# Design review: a minibinder against a DUF2829 domain-containing protein

Target sequence: MNLDEIDKAKEYTFIEAWGESIENNNVIITSKRSGDKYKIEKFSNKYILKFFNPTIAAWQMCTYILPDELFDKWYMTTE

Starting binder sequence: NEEELREILREFGASEEEEEKFVELIKQMEEFKKRKGKLAEAVIRLALRFLFPNQPEAQEALIEYVFQ

Predicted complex (target, then binder):
Amino acid sequence: MNLDEIDKAKEYTFIEAWGESIENNNVIITSKRSGDKYKIEKFSNKYILKFFNPTIAAWQMCTYILPDELFDKWYMTTE
Amino acid sequence: NEEELREILREFGASEEEEEKFVELIKQMEEFKKRKGKLAEAVIRLALRFLFPNQPEAQEALIEYVFQ
């Protein structure tokens, strides 16, 4: 999976970004506050949030996100 | 209405500062519901899991409020 350059000219609410990510597995969402990359995946019959851990170059299950991060803006990229 | 939402938030322990942030967020979720239908519920449930961790009663009360 190739993470393309982020178009920082377009900022989204978390609902817009998460809504696109849940519809399309090719959508990668980036928190403006942290710069961390996330995606929503369907696992079994549930949706889970994953974040990209650059130390191990792998996506891991996200178990926590700060409200301040959610309330800030998000970027979207597609592959 | 907004006062009903604030009562729900207070019941589950939101401070006054948290209350204001969550009121704004829930209003955004209500608008999102109008645009995305069933997919909106999945996104909103996922977000509520992070905003109210280990509080399934709070999550369900807010879902009922948004989707009533």
């Amino acid at each position: 999976m190739n993470l393309d350059e982020i178009d920082k000219a377009k900022e989204y609410t978390f609902i817009e970004a998460w809504g696109e990510s849940i519809e399309n597995n090719n959508v990668i969402i980036t928190s403006k506050r942290s710069g961390d990359k996330y995606k929503i995946e369907k696992f079994s019959n549930k949706y889970i949030l994953k974040f990209f851990n650059p130390t191990i170059a792998a996506w891991q299950m996200c178990t926590y996100i700060l409200p301040d991060e959610l309330f800030d803006k998000w970027y979207m990229t597609t592959e | 209405n907004e006062e009903e939402l604030r009562e729900i938030l207070r019941e589950f322990g939101a401070s006054e500062e948290e209350e204001e942030k969550f009121v704004e967020l829930i209003k955004q979720m209500e608008e999102f519901k109008k645009r995305k239908g069933k997919l909106a519920e999945a996104v909103i449930r996922l977000a509520l899991r992070f905003l109210f961790p280990n509080q399934p009663e709070a999550q369900e009360a807010l879902i009922e409020y948004v989707f009533q």

All structures and all changes in binding described here come from computation, and none has been measured.

## Variant 1: p.Phe32Leu

The swap p.Phe32Leu, in binder helix 2, comes out level in the prediction with its parent, the starting design. Binder Phe32 lies against target Ile15 and Gly19, whereas the smaller leucine reaches only Ile15. Binder Met29 picks up target Phe14, which may offset the loss. The parent is unchanged.

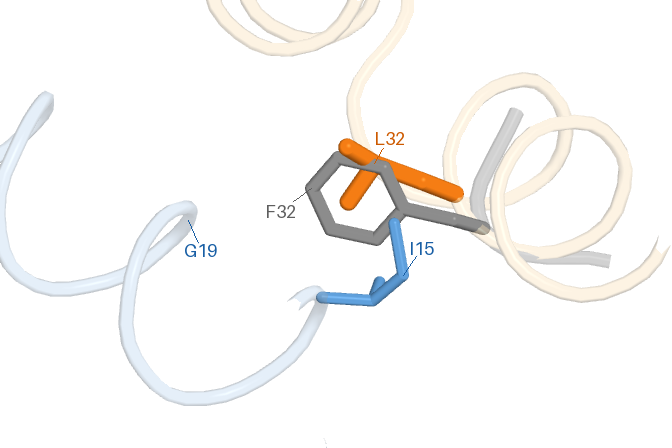
The p.Phe32Leu site, with the old side chain in gray, the new one in orange, and target Ile15 and Gly19 in blue. Here and below, any dashes link polar atoms that lie close in one sampled model; the text follows the consensus of the predictions, so the two can differ.

## Variant 2: p.Phe50Tyr

With p.Phe50Tyr in helix 3, the design comes out behind in the prediction and is set aside. Binder Phe50 nestles against target Leu49 and the loop from Cys62 to Ile65. Tyrosine adds a hydroxyl that may be awkward to bury there, but the variant cannot be placed reliably on the target, so its contacts are unknown.

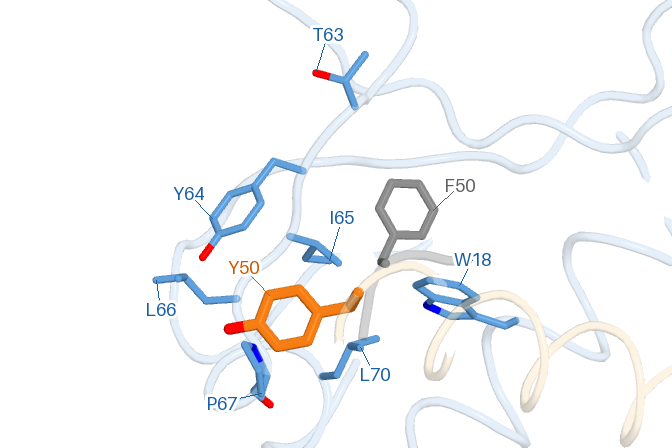
The p.Phe50Tyr variant laid onto the parent's pose, near target Trp18, Thr63 to Pro67, and Leu70.

## Variant 3: p.Leu46Tyr

The prediction puts p.Leu46Tyr, in helix 3, behind the parent. Binder Leu46 sits against target Trp18, Ile40 and Ile48. Tyrosine trades these for contact with target Leu49 and a hydrogen bond to its backbone. Binder Phe50 also loses target Cys62, while binder Met29 gains target Phe14. The hydrogen bond apparently does not repay the lost hydrophobic fit, and leucine stays.

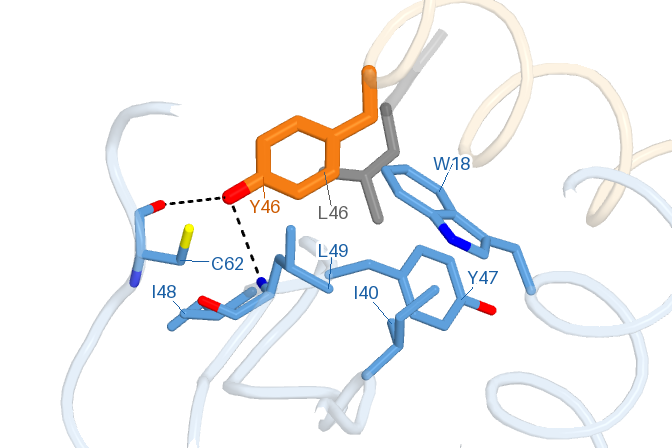
The p.Leu46Tyr swap among target Trp18, Ile40, Tyr47, Ile48, Leu49 and Cys62.

## Variant 4: p.Lys21Tyr

In helix 2, p.Lys21Tyr makes little predicted difference and is not kept. Binder Lys21 forms a salt bridge with target Asp68 and leans on target Phe71; tyrosine retains only the Phe71 contact. Elsewhere, binder Arg35 pairs with target Glu20 and binder Leu51 meets Phe71. Either these gains compensate or the original salt bridge contributes little.

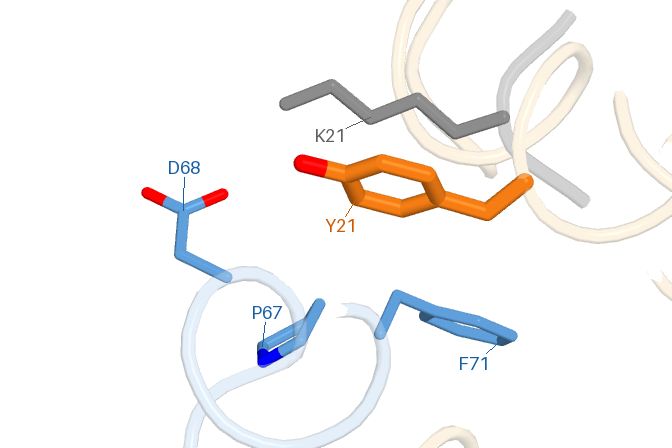
The p.Lys21Tyr swap beside target Pro67, Asp68 and Phe71.

## Variant 5: p.Val43Thr

The helix 3 swap p.Val43Thr comes out far ahead in the prediction, and this variant becomes the parent. Binder Val43 touches target Trp18 and Ile22. Threonine keeps both and adds Ile15 and Gly19 along the same target helix. The gain comes even though binder Lys21 loses its salt bridge to target Asp68 and binder Leu51 leaves target Pro67.

Threonine has nearly the same branched shape as valine, with a hydroxyl replacing a methyl. Its slightly smaller bulk may let the helices sit closer at target Gly19, which has no side chain to keep them apart. No hydrogen bond from the hydroxyl to the target is evident.

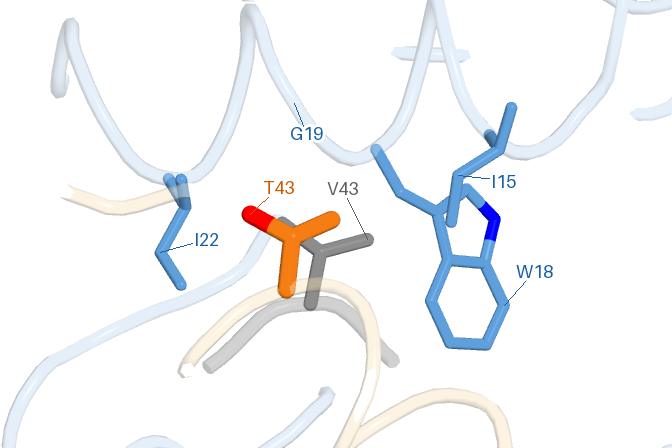
The p.Val43Thr swap facing target Ile15, Trp18, Gly19 and Ile22.

## Variant 6: p.Ala42Pro

Against the new parent, p.Ala42Pro in helix 3 falls behind in the prediction and is dropped. Both side chains touch target Tyr47, and binder Lys21 regains its salt bridge with target Asp68, so the contacts do not explain the decline. Proline lacks a backbone amide hydrogen and may distort the helix just before binder Thr43.

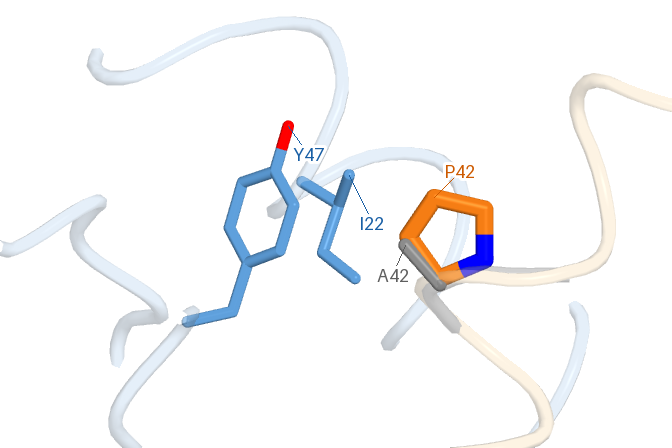
The p.Ala42Pro swap with target Ile22 and Tyr47.

## Variant 7: p.Ala47Gly

A large predicted setback follows p.Ala47Gly in helix 3, so alanine remains. The methyl of binder Ala47 rests against target Phe14 and Trp18, while glycine only grazes these and Leu70. Binder Gln28 loses target Thr13, and binder Phe32 loses target Gly19. A salt bridge from binder Lys21 to target Asp68 and contact between binder Leu51 and target Phe71 do not rescue the variant. Glycine probably leaves a gap beside the aromatic rings and loosens the helix.

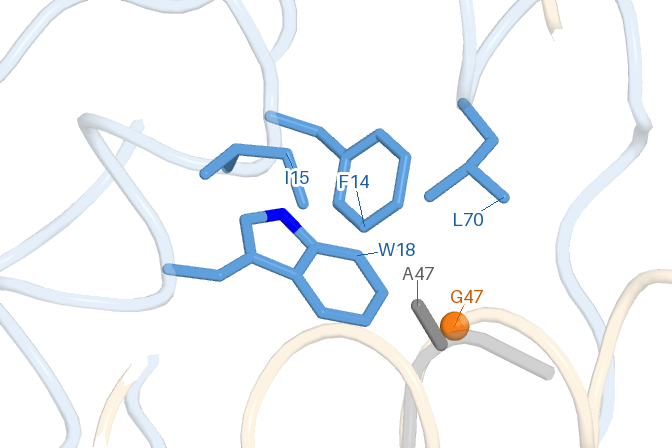
The p.Ala47Gly swap near target Phe14, Ile15, Trp18 and Leu70.

## Variant 8: p.Leu39Arg

With p.Leu39Arg in helix 3, the design moves ahead in the prediction. Binder Leu39 merely touches target Glu23, whereas arginine forms a salt bridge with it. Binder Phe32 also gains target Glu16. A positive side chain plausibly suits this acidic edge of the target helix better than a hydrocarbon does. The parent now carries both Arg39 and Thr43.

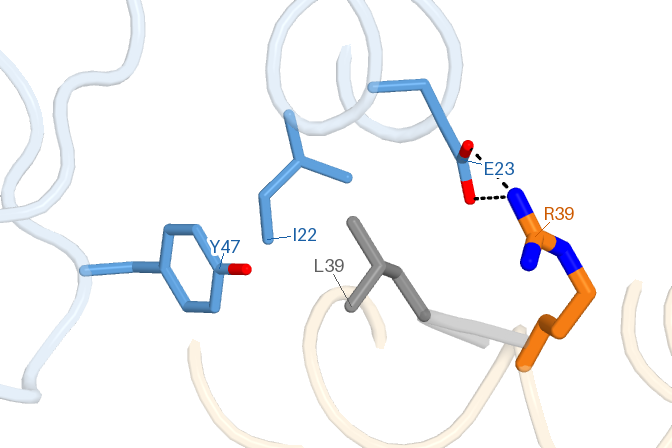
The p.Leu39Arg swap alongside target Ile22, Glu23 and Tyr47.

## Variant 9: p.Phe32Leu with Arg39 and Thr43

On this parent, p.Phe32Leu in helix 2 comes out behind in the prediction and is not kept. Binder Phe32 now spans target Ile15, Glu16 and Gly19, and leucine again reaches only Ile15. Binder Arg35 loses its salt bridge to target Glu16, and binder Leu25 and Thr43 lose target Leu70 and Ile15, respectively. In return, binder Lys36 touches target Glu23 and hydrogen-bonds to the target Gly19 backbone, and binder Leu51 meets target Phe14.

The same swap is neutral in the starting design, which suggests that the ring matters more once the surrounding interface has changed.

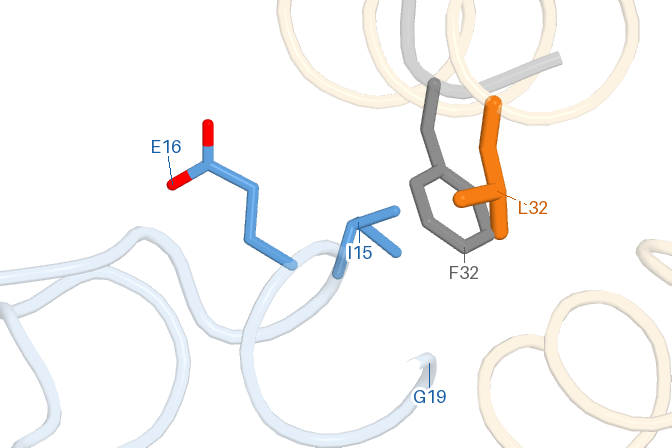
The p.Phe32Leu swap opposite target Ile15, Glu16 and Gly19.

## Variant 10: p.Phe50Tyr with Arg39 and Thr43

The helix 3 swap p.Phe50Tyr trails this parent too in the prediction. Tyrosine keeps target Leu49 and the Cys62 to Ile65 loop, hydrogen-bonds to the Leu49 backbone and makes a backbone-to-backbone hydrogen bond with Ile65, but it loses target Trp18.

Contacts also shift along binder helix 2. Phe22 and Leu25 gain target Pro67 and Glu24 gains target Phe71, while Gln28, Phe32 and Lys36 part from target Thr13, Gly19 and Glu20, respectively. Accommodating the hydroxyl may pull the binder out of its preferred seat. Phenylalanine stays.

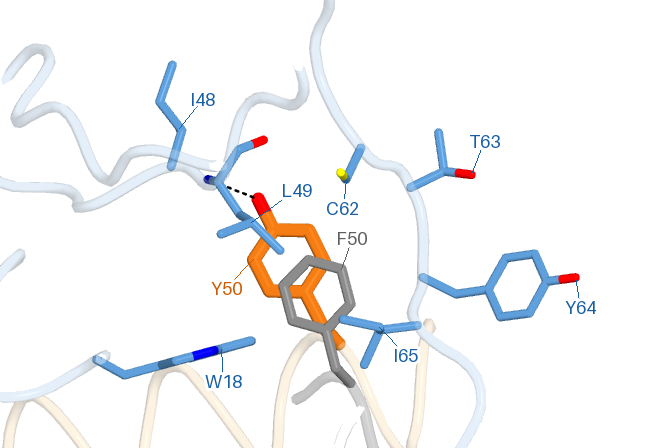
The p.Phe50Tyr swap amid target Trp18, Ile48, Leu49 and Cys62 to Ile65.

## Variant 11: p.Thr43His

The prediction places p.Thr43His, in helix 3, far behind, and the parent stands. In that parent, binder Thr43 fits against target Ile15, Trp18 and Gly19. The histidine variant has no dependable bound arrangement, so its contacts cannot be read. An imidazole ring is probably too large for such a close approach between helices.

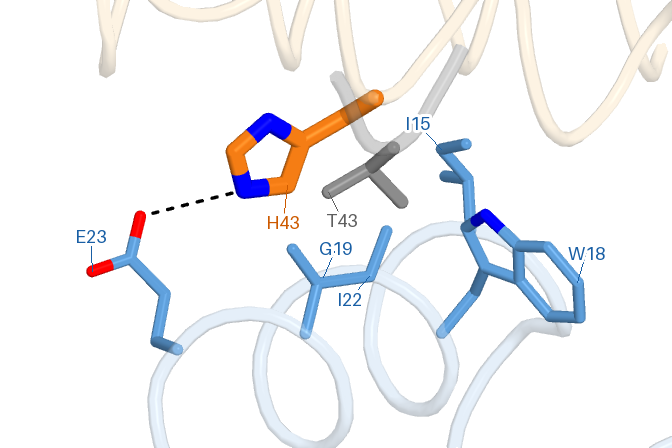
The p.Thr43His swap with target Ile15, Trp18, Gly19, Ile22 and Glu23.

## Variant 12: p.Thr43Trp

At the same position, p.Thr43Trp also lands far behind in the prediction and is discarded. Tryptophan touches target Gly19 and Ile22 but gives up Ile15 and Trp18. Binder Phe32 and Arg35 both lose target Glu16, and binder Leu25 loses target Leu70. The bulky indole seems to wedge the helices apart, in keeping with threonine's advantage over both valine and histidine.

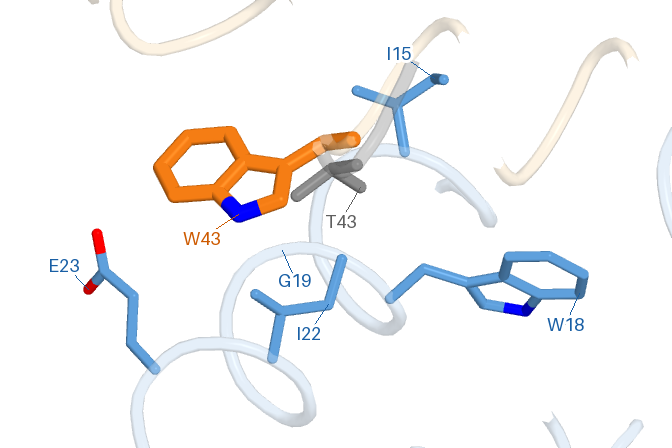
The p.Thr43Trp swap facing target Ile15, Trp18, Gly19, Ile22 and Glu23.

## Variant 13: p.Ile44Met

With p.Ile44Met in helix 3, the design drops far behind in the prediction, so isoleucine is retained. Binder Ile44 only brushes target Ile15, and methionine has no consistent target partner, so direct contacts explain little. Binder Leu25 trades target Leu70 for Ile15, binder Gln28 and Phe32 lose target Thr13 and Glu16, respectively, and binder Arg39 gains target Gly19 and a salt bridge to Glu20. This rearrangement suggests that Ile44 helps hold the binder's own helices in register.

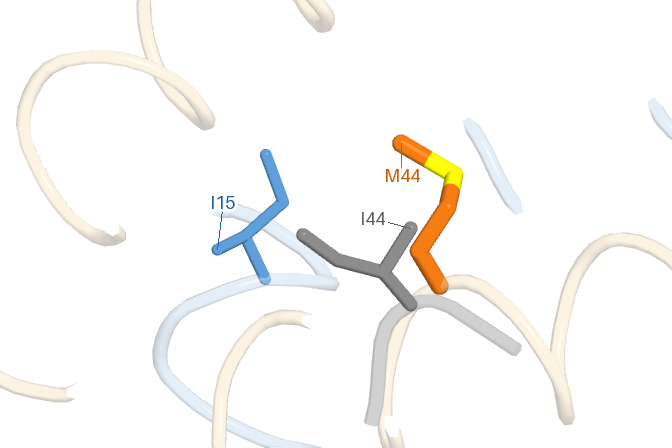
The p.Ile44Met swap near target Ile15.

## Variant 14: p.Arg49Lys

The helix 3 swap p.Arg49Lys roughly ties with the parent in the prediction and is not carried forward. Binder Arg49 makes only glancing contact with target Tyr47, and lysine makes no lasting contact. The charge is preserved, and the guanidinium group appears to add little at this peripheral site.

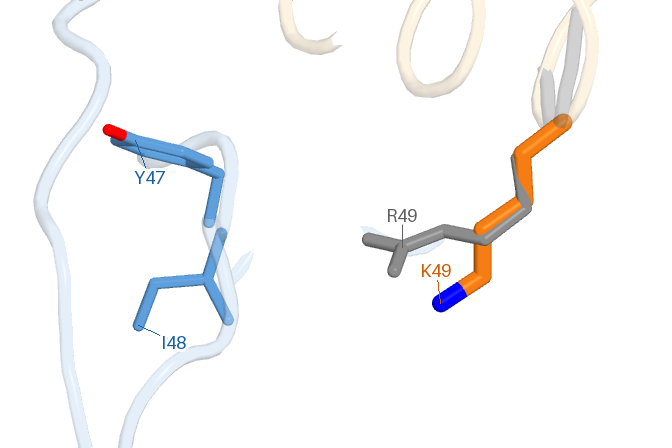
The p.Arg49Lys swap beside target Tyr47 and Ile48.

## Variant 15: p.Gln28Phe

In helix 2, p.Gln28Phe comes out far behind in the prediction, leaving the parent in place. Binder Gln28 rests against Thr13 in a target loop. Phenylalanine loses that contact and only skims target Phe14 and Ile15. A rigid, nonpolar ring may be a poor substitute for a flexible amide here, although the small change in contacts hardly accounts for so large a decline.

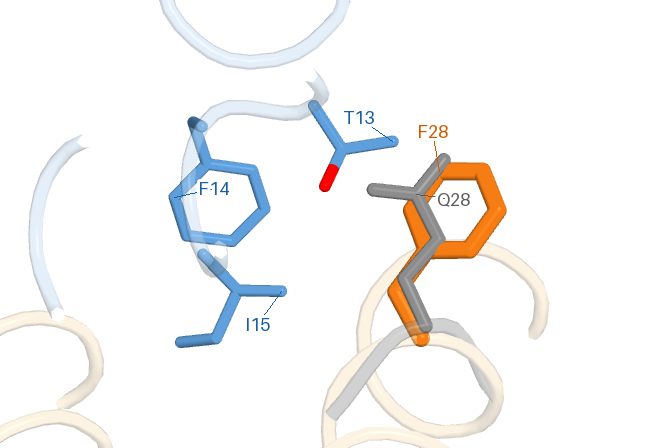
The p.Gln28Phe swap next to target Thr13, Phe14 and Ile15.

## Variant 16: p.Ala47Glu

The prediction leaves p.Ala47Glu, in helix 3, far behind, and the swap is dropped. Binder Ala47 tucks against target Phe14 and Trp18, while the glutamate variant cannot be positioned with confidence. A longer, charged side chain would probably crowd these rings and be costly to strip of water. Together with the glycine result, this points to a site sized for a methyl.

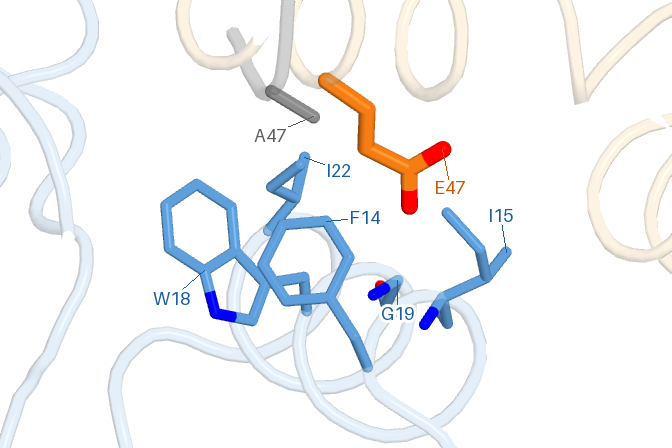
The p.Ala47Glu swap with target Phe14, Ile15, Trp18, Gly19 and Ile22.

## Variant 17: p.Lys21Met

With p.Lys21Met in helix 2, predicted binding is essentially unchanged, and the parent is kept. Binder Lys21 here touches only target Phe71; methionine keeps that contact and adds target Pro67. Binder Glu24 gains Phe71, while binder Phe32 loses target Gly19. As with tyrosine, removing the charge seems to cost little when the side chain can still lie against Phe71.

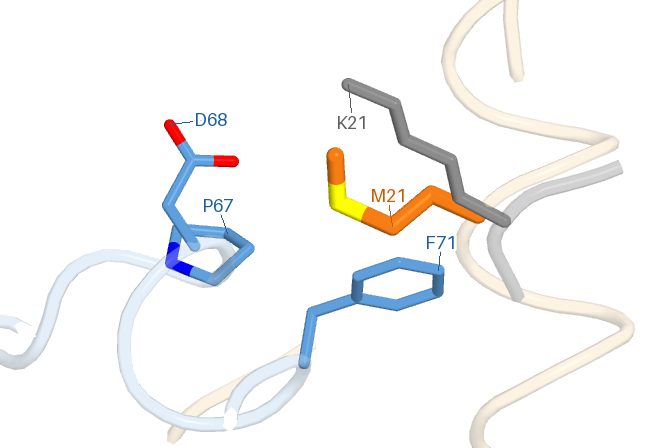
The p.Lys21Met swap beside target Pro67, Asp68 and Phe71.

## Variant 18: p.Gln28Asn

The helix 2 swap p.Gln28Asn falls far behind the parent in the prediction and is not adopted. Asparagine keeps the amide but is a methylene shorter, and it loses target Thr13 without finding another stable partner. Binder Leu25 exchanges target Leu70 and Phe71 for Ile15, and binder Phe32 loses target Glu16. Binder Glu18 meets target Pro67, while binder Glu17 comes close to the like-charged target Asp68. Since neither asparagine nor phenylalanine holds Thr13, glutamine's reach and flexibility may help position helix 2.

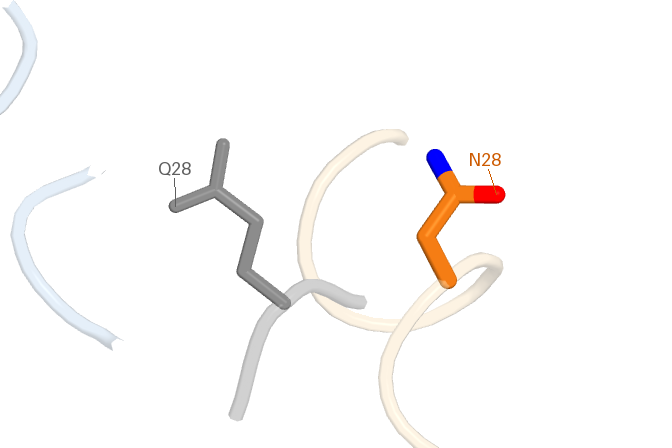
The p.Gln28Asn swap with the parent laid onto the new pose, where no target residue is close enough to be drawn.

## The resulting design

The best design overall carries p.Leu39Arg and p.Val43Thr. It comes out far ahead of the starting design in the prediction, and its interface is modelled with confidence.

Final binder sequence: NEEELREILREFGASEEEEEKFVELIKQMEEFKKRKGKRAEATIRLALRFLFPNQPEAQEALIEYVFQ

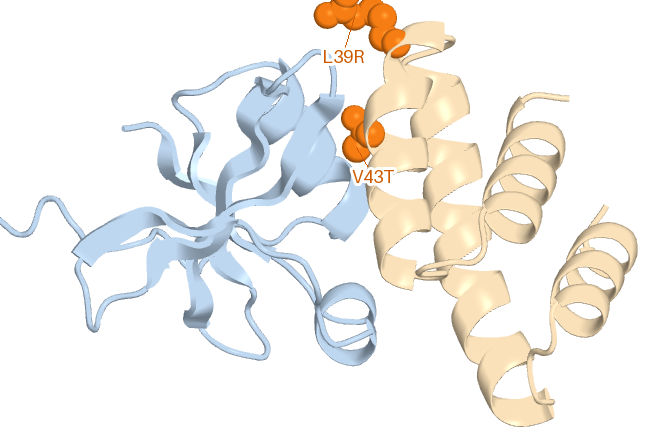
The whole final complex, with the target in pale blue, the binder in pale orange, and the p.Leu39Arg and p.Val43Thr side chains as orange spheres.

## What this target wants from a binder

The predictions favor small side chains where binder helix 3 meets target Phe14, Ile15, Trp18 and Gly19: threonine at position 43 and alanine at 47. Beside them, they favor hydrophobic residues, with binder Leu46 against target Trp18, Ile40 and Tyr47, and binder Phe50 between target Trp18, Leu49 and the Cys62 to Ile65 loop.

Along the target's acidic edge, the favored design presents positive charge. Binder Arg35, Lys36 and Arg39 pair with target Glu16, Glu20 and Glu23, respectively, though only Arg39 is tested by a swap. The predictions also favor keeping binder Gln28, Phe32 and Ile44, the last despite its slight target contact. Binder positions 21 and 49 tolerate the swaps tried, without gain.

The binder changes that the predictions disfavor are large rings at 43, glycine or glutamate at 47, proline at 42, methionine at 44, asparagine or phenylalanine at 28, and leucine at 32 once Arg39 and Thr43 are present. They also disfavor tyrosine at 46 or 50, where new hydrogen bonds to the target backbone come at the expense of contact with target Trp18.